Engineer: A phenylalanine sits in a loop of this Pseudomonas replication protein, close to a tryptophan. How does our 93-residue minibinder meet it?

Target sequence: MAYRFSKLPTGWTRTTGCDLGAFKAGGQAGTSIAALKCLLAVSLQADFHTRTAAVSYNDFELLTGLSRPMISKGLRMLADMQILTIAGDHAHRYTVNEVGDNYWAKLPFDLLRLRLKELGNRGAIRLAALKIYVILIARRSNKFDWTALTYEQIVEHTGVRRADVRAGLSELYSIGLLHADMVHPEDGKPAFRAYFIRGLTVADPRLGKVPDAV

Starting binder: QDFFEELQEILTLKQLEKLVDFFMFAAIMNLSKKETKKKAEELMKDKDFKKKFKKFVKKNKDEIKSLLSSKEGRDKLQDKFQQLEHKIEEKLQ

The two are predicted to dock like this:
Amino acid sequence: MAYRFSKLPTGWTRTTGCDLGAFKAGGQAGTSIAALKCLLAVSLQADFHTRTAAVSYNDFELLTGLSRPMISKGLRMLADMQILTIAGDHAHRYTVNEVGDNYWAKLPFDLLRLRLKELGNRGAIRLAALKIYVILIARRSNKFDWTALTYEQIVEHTGVRRADVRAGLSELYSIGLLHADMVHPEDGKPAFRAYFIRGLTVADPRLGKVPDAV
Amino acid sequence: QDFFEELQEILTLKQLEKLVDFFMFAAIMNLSKKETKKKAEELMKDKDFKKKFKKFVKKNKDEIKSLLSSKEGRDKLQDKFQQLEHKIEEKLQ
Repeated sequence: MAYRFSKLPTGWTRTTGCDLGAFKAGGQAGTSIAALKCLLAVSLQADFHTRTAAVSYNDFELLTGLSRPMISKGLRMLADMQILTIAGDHAHRYTVNEVGDNYWAKLPFDLLRLRLKELGNRGAIRLAALKIYVILIARRSNKFDWTALTYEQIVEHTGVRRADVRAGLSELYSIGLLHADMVHPEDGKPAFRAYFIRGLTVADPRLGKVPDAV
Repeated sequence: QDFFEELQEILTLKQLEKLVDFFMFAAIMNLSKKETKKKAEELMKDKDFKKKFKKFVKKNKDEIKSLLSSKEGRDKLQDKFQQLEHKIEEKLQ
């Protein structure tokens, strides 16, 4: 199976005031989830070089599981944050804006387009799951199919409450987007927890074994 | 402008990819001094790269040392190498 990916521009995650912390929970959790789901949907559909996609509201509904009013709210939030540019109402064309040089990450095209709608659209835990997924994707080296971040680093980069991190990760495990396991360095260094991102498998014997799901 | 731009100017794309691979692997897997030296020796088999990289390190020694002296500097260094990794990947598309 060829492992296809889409480009997610991630420079905005490194911009104060416009990072993952700006996607607020509480009364805004639904809109924040809608914004992140729509960003991922556009990124999955966008041309690698132009970062532009034609995405109908029907396509958004199918990819995200969102209602049309929530899609509208999410897209408006992304536009207000300047993460997304919307080209005319009738064109249904969207550009994911690039901030800084070469800050982007690989999205698993086949897996994510199937599983994104399986994540619920309400609540702090589902928002935490999306934020965690984005930061793990953004911080992954192309050499590995995993990212190692501590809970403290996840909180620092996403603004997710520490108490919500485990539950957010569990949401991602349950829909099959990632799993956790220990990486064992060969030279006797302590093992460390890593989050293996499904759908971007990179077989490299120098990196140890690829862990199984669960 | 900075020494990461200098690396891109003096190294071929293939040489730059191997340097980035070395750095990201060593940093992420937290390799021992012995394993790091072994992988560095493999990288240094390319005599053209070896000459260019040694000159580059000597020229930029103080800046590199400054970056390695703090957690913020090491995080910035890893971030910049990740940026280079993605730039290389983009050129291959």

Analyst: Binder helix 2 lies against that pair, the target's F144 and W146, while helix 5 runs past target residues 101 to 106 and 138 to 143. Every structure and every shift in binding here is a computed prediction, unconfirmed by measurement.

Engineer: What does E90->L do in helix 5?

Analyst: It scores below the starting design. E90 forms a salt bridge with the target's K7 and rests against F48. Leucine cannot pair with lysine, which may be the cost, but the variant has no reliable placement to inspect.

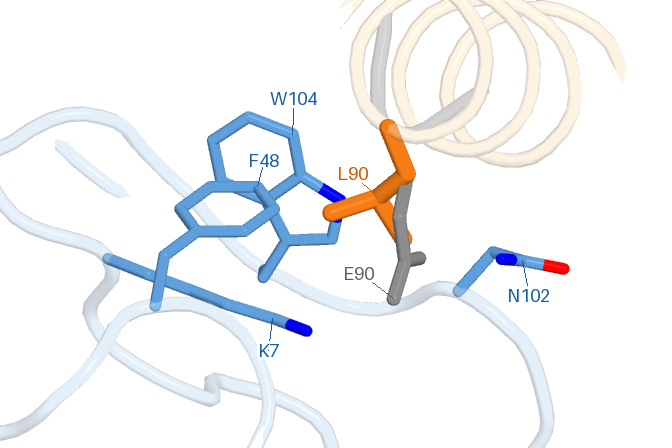
E90->L, overlaid on the earlier pose near target K7 and F48, with the old side chain gray, the new one orange and target residues blue. In every panel, a dashed line is a polar contact in that particular model; the discussion ignores those that don't recur across predictions.

Engineer: And Q83->R + E85->G, in the same helix?

Analyst: The predicted effect is negative. Q83 hydrogen-bonds to the target's D101 backbone, and E85 to S141 and the backbone of N142 and K143. Glycine gives up those side-chain bonds and tends to loosen helices, but the docking is uncertain and either change could be responsible.

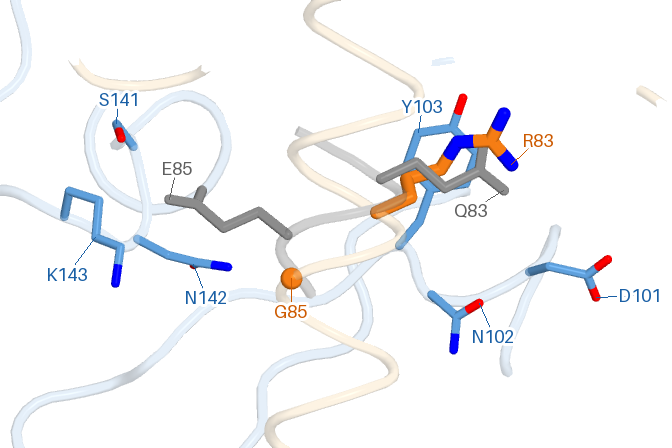
Q83->R + E85->G near target D101, Y103, S141 and N142.

Engineer: What about two loop changes, S32->L + Q93->L?

Analyst: That variant is less likely to bind, by the model. Originally S32's backbone bonds to the target's D187, and Q93 touches F48. No dependable pose emerges to show what the leucines do.

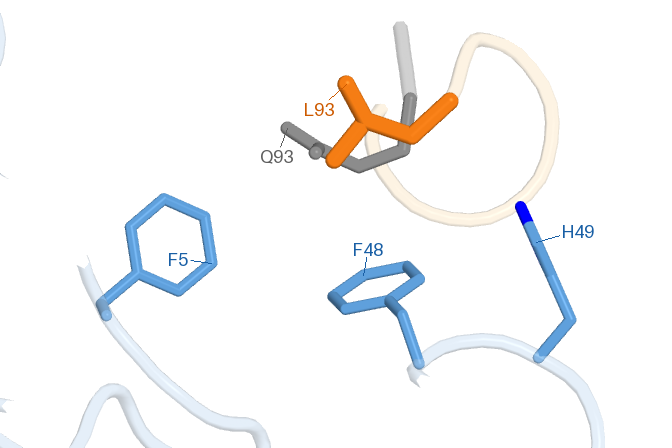
Q93->L beside target F5, F48 and H49.

Engineer: How does M29->T + Q93->G fare?

Analyst: It also scores below the start. M29, in helix 2, reaches the target's F144, W146 and V183. Shorter threonine may not span that hydrophobic patch, and glycine leaves no side chain for F48, though the binder's position is again unresolved.

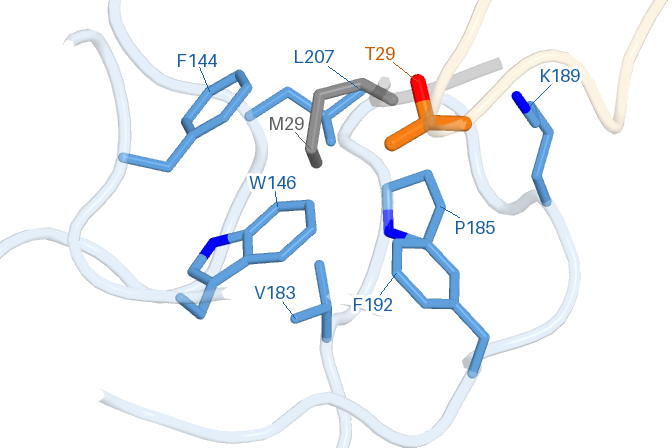
M29->T near target F144, W146 and V183.

Engineer: What happens with F25->Y + L68->M?

Analyst: This scores far above the start and becomes the working design. Y25, in helix 2, keeps the ring contact with the target's F144 and adds V210, while binder E35 gains a salt bridge to K189. Position 68, in helix 4, has no lasting target contact before or after. Tyrosine is the more obvious contributor, but neither change appears alone.

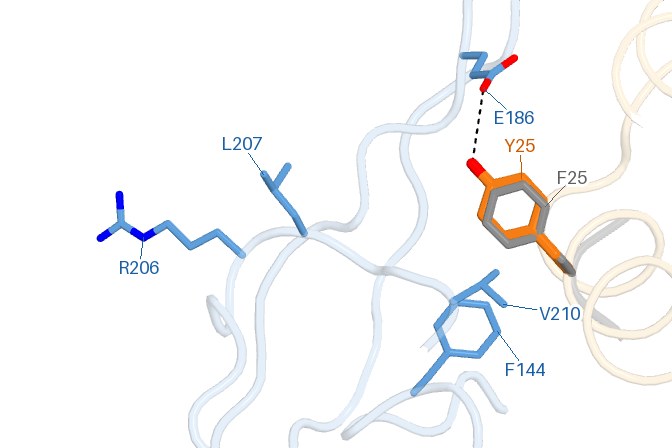
F25->Y with target F144, E186 and V210.

Engineer: Back in helix 5, H86->N?

Analyst: The predicted effect is positive, so the working design takes it on. Histidine lies against the target's W104 and bonds to its backbone. Asparagine does both and also bonds to the N102 backbone, while binder Q83 gains hydrogen bonds to D101 and Y103. A compact amide seems well suited to this exposed backbone.

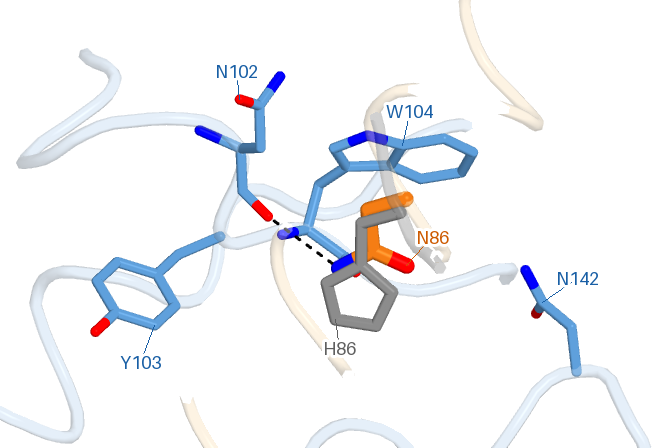
H86->N beside target N102, Y103 and W104.

Engineer: What does L31->Y do in the loop after helix 2?

Analyst: By the model, it is less likely to bind than the working design. Leucine only grazes the target's K189, and tyrosine merely brushes K189 and P211. Binder N30 loses its backbone bond to K189, so the ring may disturb the loop for little return.

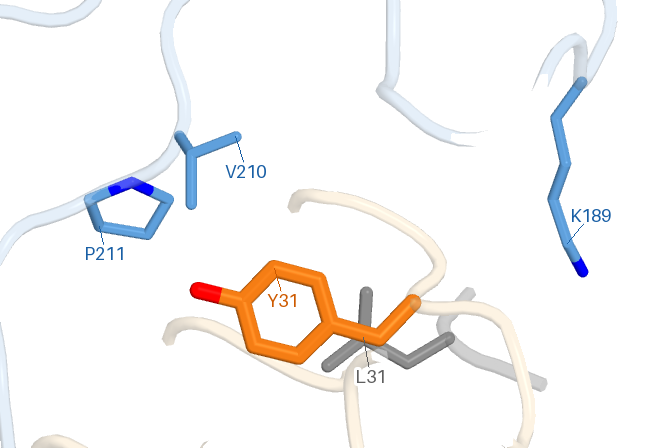
L31->Y near target K189, V210 and P211.

Engineer: And the combination I28->Q + L31->Y?

Analyst: It scores below the working design. I28, in helix 2, touches the target's F144 and W146. Glutamine keeps W146 and bonds to the A148 backbone, but loses F144, and binder M29 loses F144 and V183. Y31 still just skims K189. Since L31->Y is unfavorable alone, this says little about glutamine.

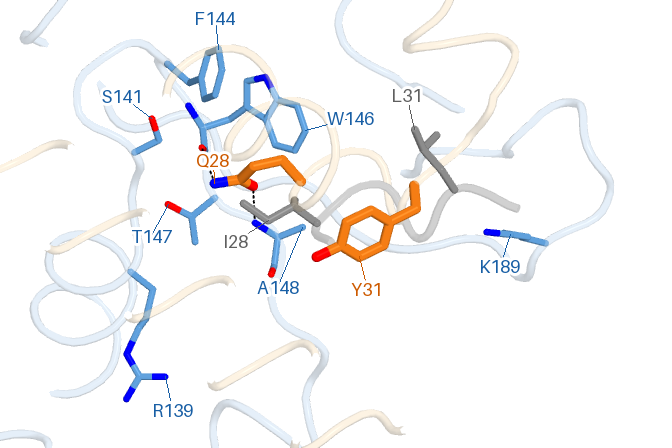
I28->Q + L31->Y with target F144, W146, A148 and K189.

Engineer: What about Q78->F in helix 5?

Analyst: Its predicted effect is negative. Neither side chain holds a target contact, yet binder Y25 and M29 both lose the target's F144. The local contacts don't explain that distant loss.

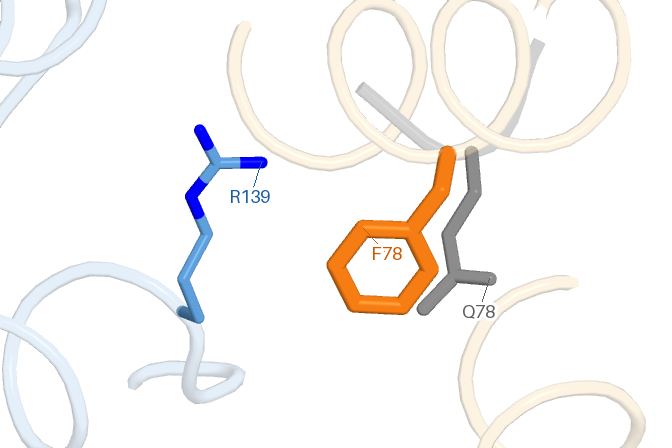
Q78->F near target R139.

Engineer: How does L31->V compare?

Analyst: Valine scores below the working design's leucine. Its backbone bonds to the target's K189, but binder N30 loses its own bond to that residue. This looks like an exchange, and the reason for the drop is unclear.

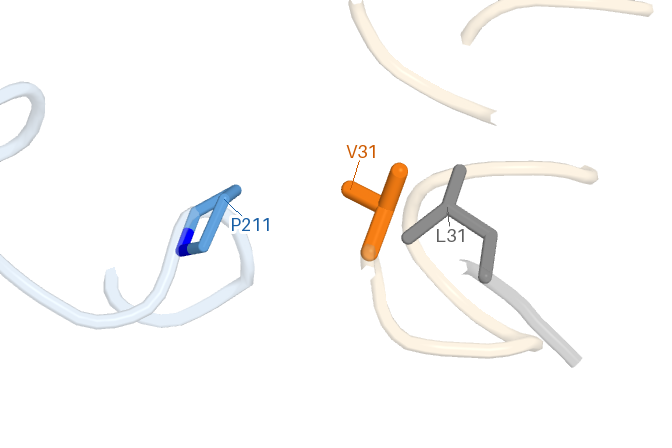
L31->V near target P211, with the old binder overlaid on the new pose.

Engineer: What follows from N86->Y + K87->Y?

Analyst: The variant is far less likely to bind, by the model. Y86 stays against the target's W104 and reaches A105, R140 and N142, but gives up asparagine's side-chain bonds to the N102 and W104 backbone. Y87 loses lysine's contact with N102, and binder Q83 lets go of D101 and Y103. The new contacts apparently cannot replace that network.

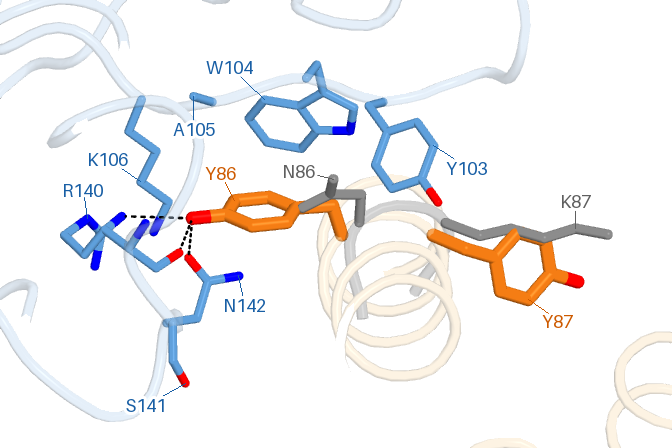
N86->Y + K87->Y among target Y103, W104, R140 and N142.

Engineer: And E90->D?

Analyst: It scores about level with the working design, which keeps E90. Aspartate preserves the salt bridge to the target's K7 and the contact with F48, and no longer sits close to the like-charged E98. Together with the leucine result, this suggests charge matters more than length here.

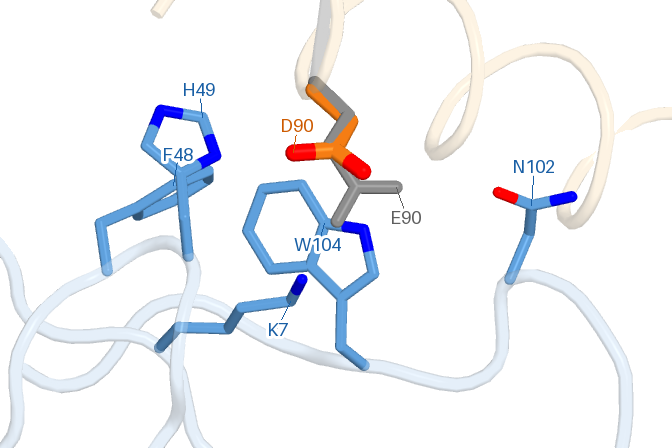
E90->D with target K7 and F48.

Engineer: What does E17->V + Y25->W do to helix 2?

Analyst: The predicted effect is strongly negative. Position 17 has no stable target contact either way. Tryptophan only grazes the target's F144, where tyrosine sits snugly, and binder N30 loses its bond to K189. The larger ring may fit poorly, though valine, a weak helix former, could contribute.

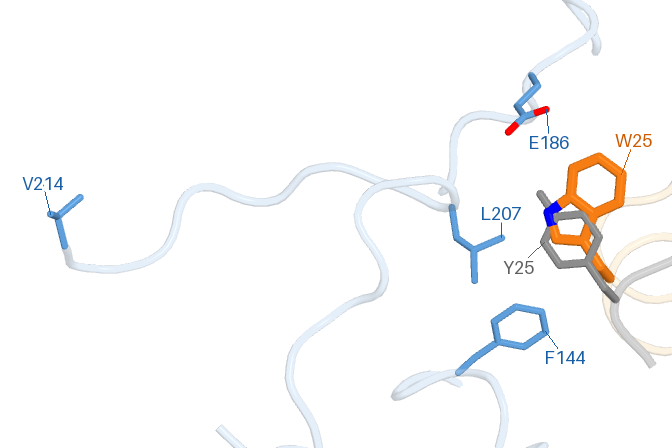
Y25->W near target F144, E186 and L207.

Engineer: How about D21->Y + E35->D?

Analyst: That pair scores below the working design. Y21, in helix 2, still touches the target's K143 but cannot make aspartate's salt bridge. In helix 3, D35 trades a like-charged neighbor, the target's E186, for another, D187. Either the lost bridge or the continuing repulsion could matter.

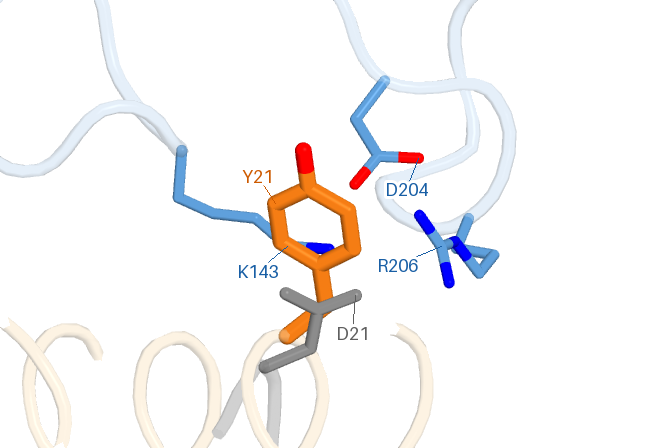
D21->Y beside target K143, D204 and R206.

Engineer: And shortening two helix 5 side chains, Q82->N + E85->D?

Analyst: The model makes this much less likely to bind. N82 touches the target's S141 but loses glutamine's bonds to the A138 and R140 backbone. D85 swaps bonds to S141 and N142 for a salt bridge to K143. The binder shifts, pulling Y25 off F144 and I28 off W146. Reach appears important for at least one of these positions.

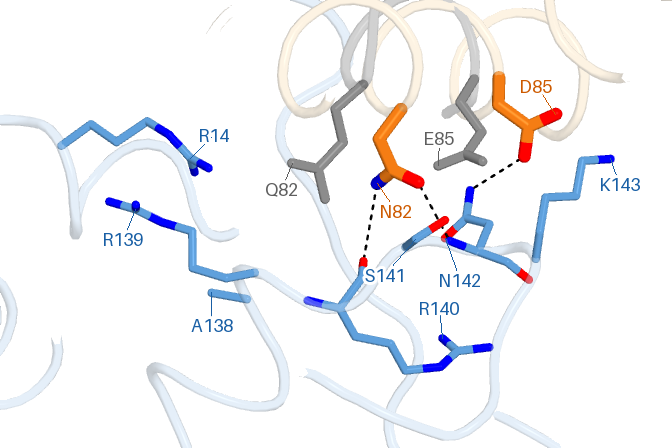
Q82->N + E85->D with target A138, R140, S141 and K143.

Engineer: What about Y25->N + K87->A?

Analyst: It scores far below the working design. N25 keeps only a faint touch on the target's F144, and A87 likewise on N102. Both smaller side chains probably leave surface uncovered, and their shares cannot be separated.

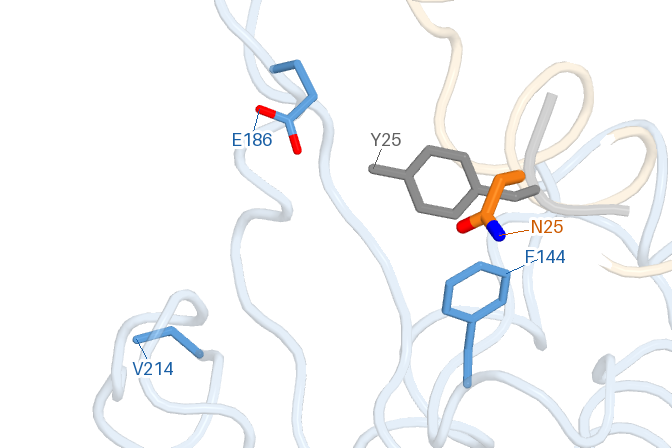
Y25->N near target F144 and E186.

Engineer: What comes of I28->Q + Q83->L?

Analyst: The predicted effect is positive, and both changes enter the working design. Q28 now keeps the target's F144 and W146 and adds a bond to the W146 backbone. L83 replaces glutamine's hydrogen bonds with close packing against D101, N102 and Y103. Binder E17 gains a salt bridge to K143 and Q82 a bond to R14, although M29 loses F144. Neither change can take sole credit.

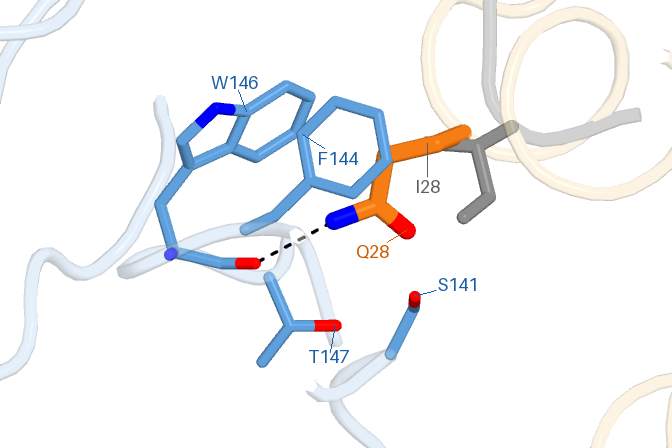
I28->Q with target F144, W146 and T147.

Engineer: Which design comes out best overall?

Analyst: The one carrying F25->Y + I28->Q + L68->M + Q83->L + H86->N. It scores far above the start, with a confidently predicted interface.

Final binder: QDFFEELQEILTLKQLEKLVDFFMYAAQMNLSKKETKKKAEELMKDKDFKKKFKKFVKKNKDEIKSLMSSKEGRDKLQDKFQLLENKIEEKLQ

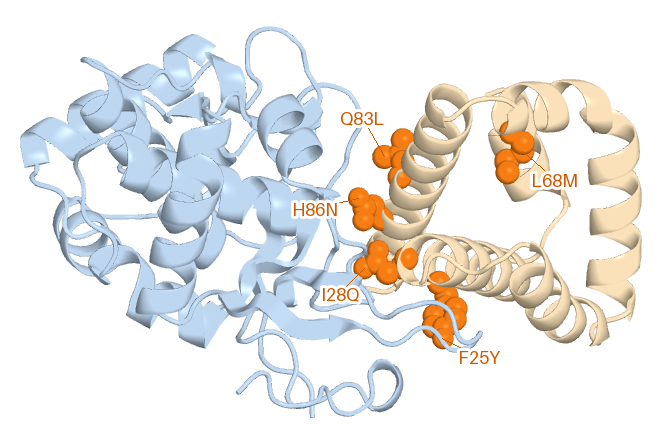
The final complex, with the target pale blue, the binder pale orange and side chains that differ from the start as orange spheres.

Engineer: So what does this target want from a binder?

Analyst: The predictions favor covering the target's F144 and W146 with binder helix 2: tyrosine at 25, methionine at 29 and, when paired with L83, glutamine at 28. On helix 5, they favor leucine at 83 against the target's Y103, a compact amide at 86 for the W104 backbone, and long polar side chains at 82 and 85 to reach target residues 138 to 141. Acids at binder positions 21, 79, 89 and 90 meet the target's K143, R14, K106 and K7.

They disfavor removing the charge at 90, replacing L31 with tyrosine or valine, and putting phenylalanine at 78. From paired changes, and so less certainly, they also argue against tryptophan or asparagine at 25, tyrosines at 21, 86 and 87, and shortening 82 and 85.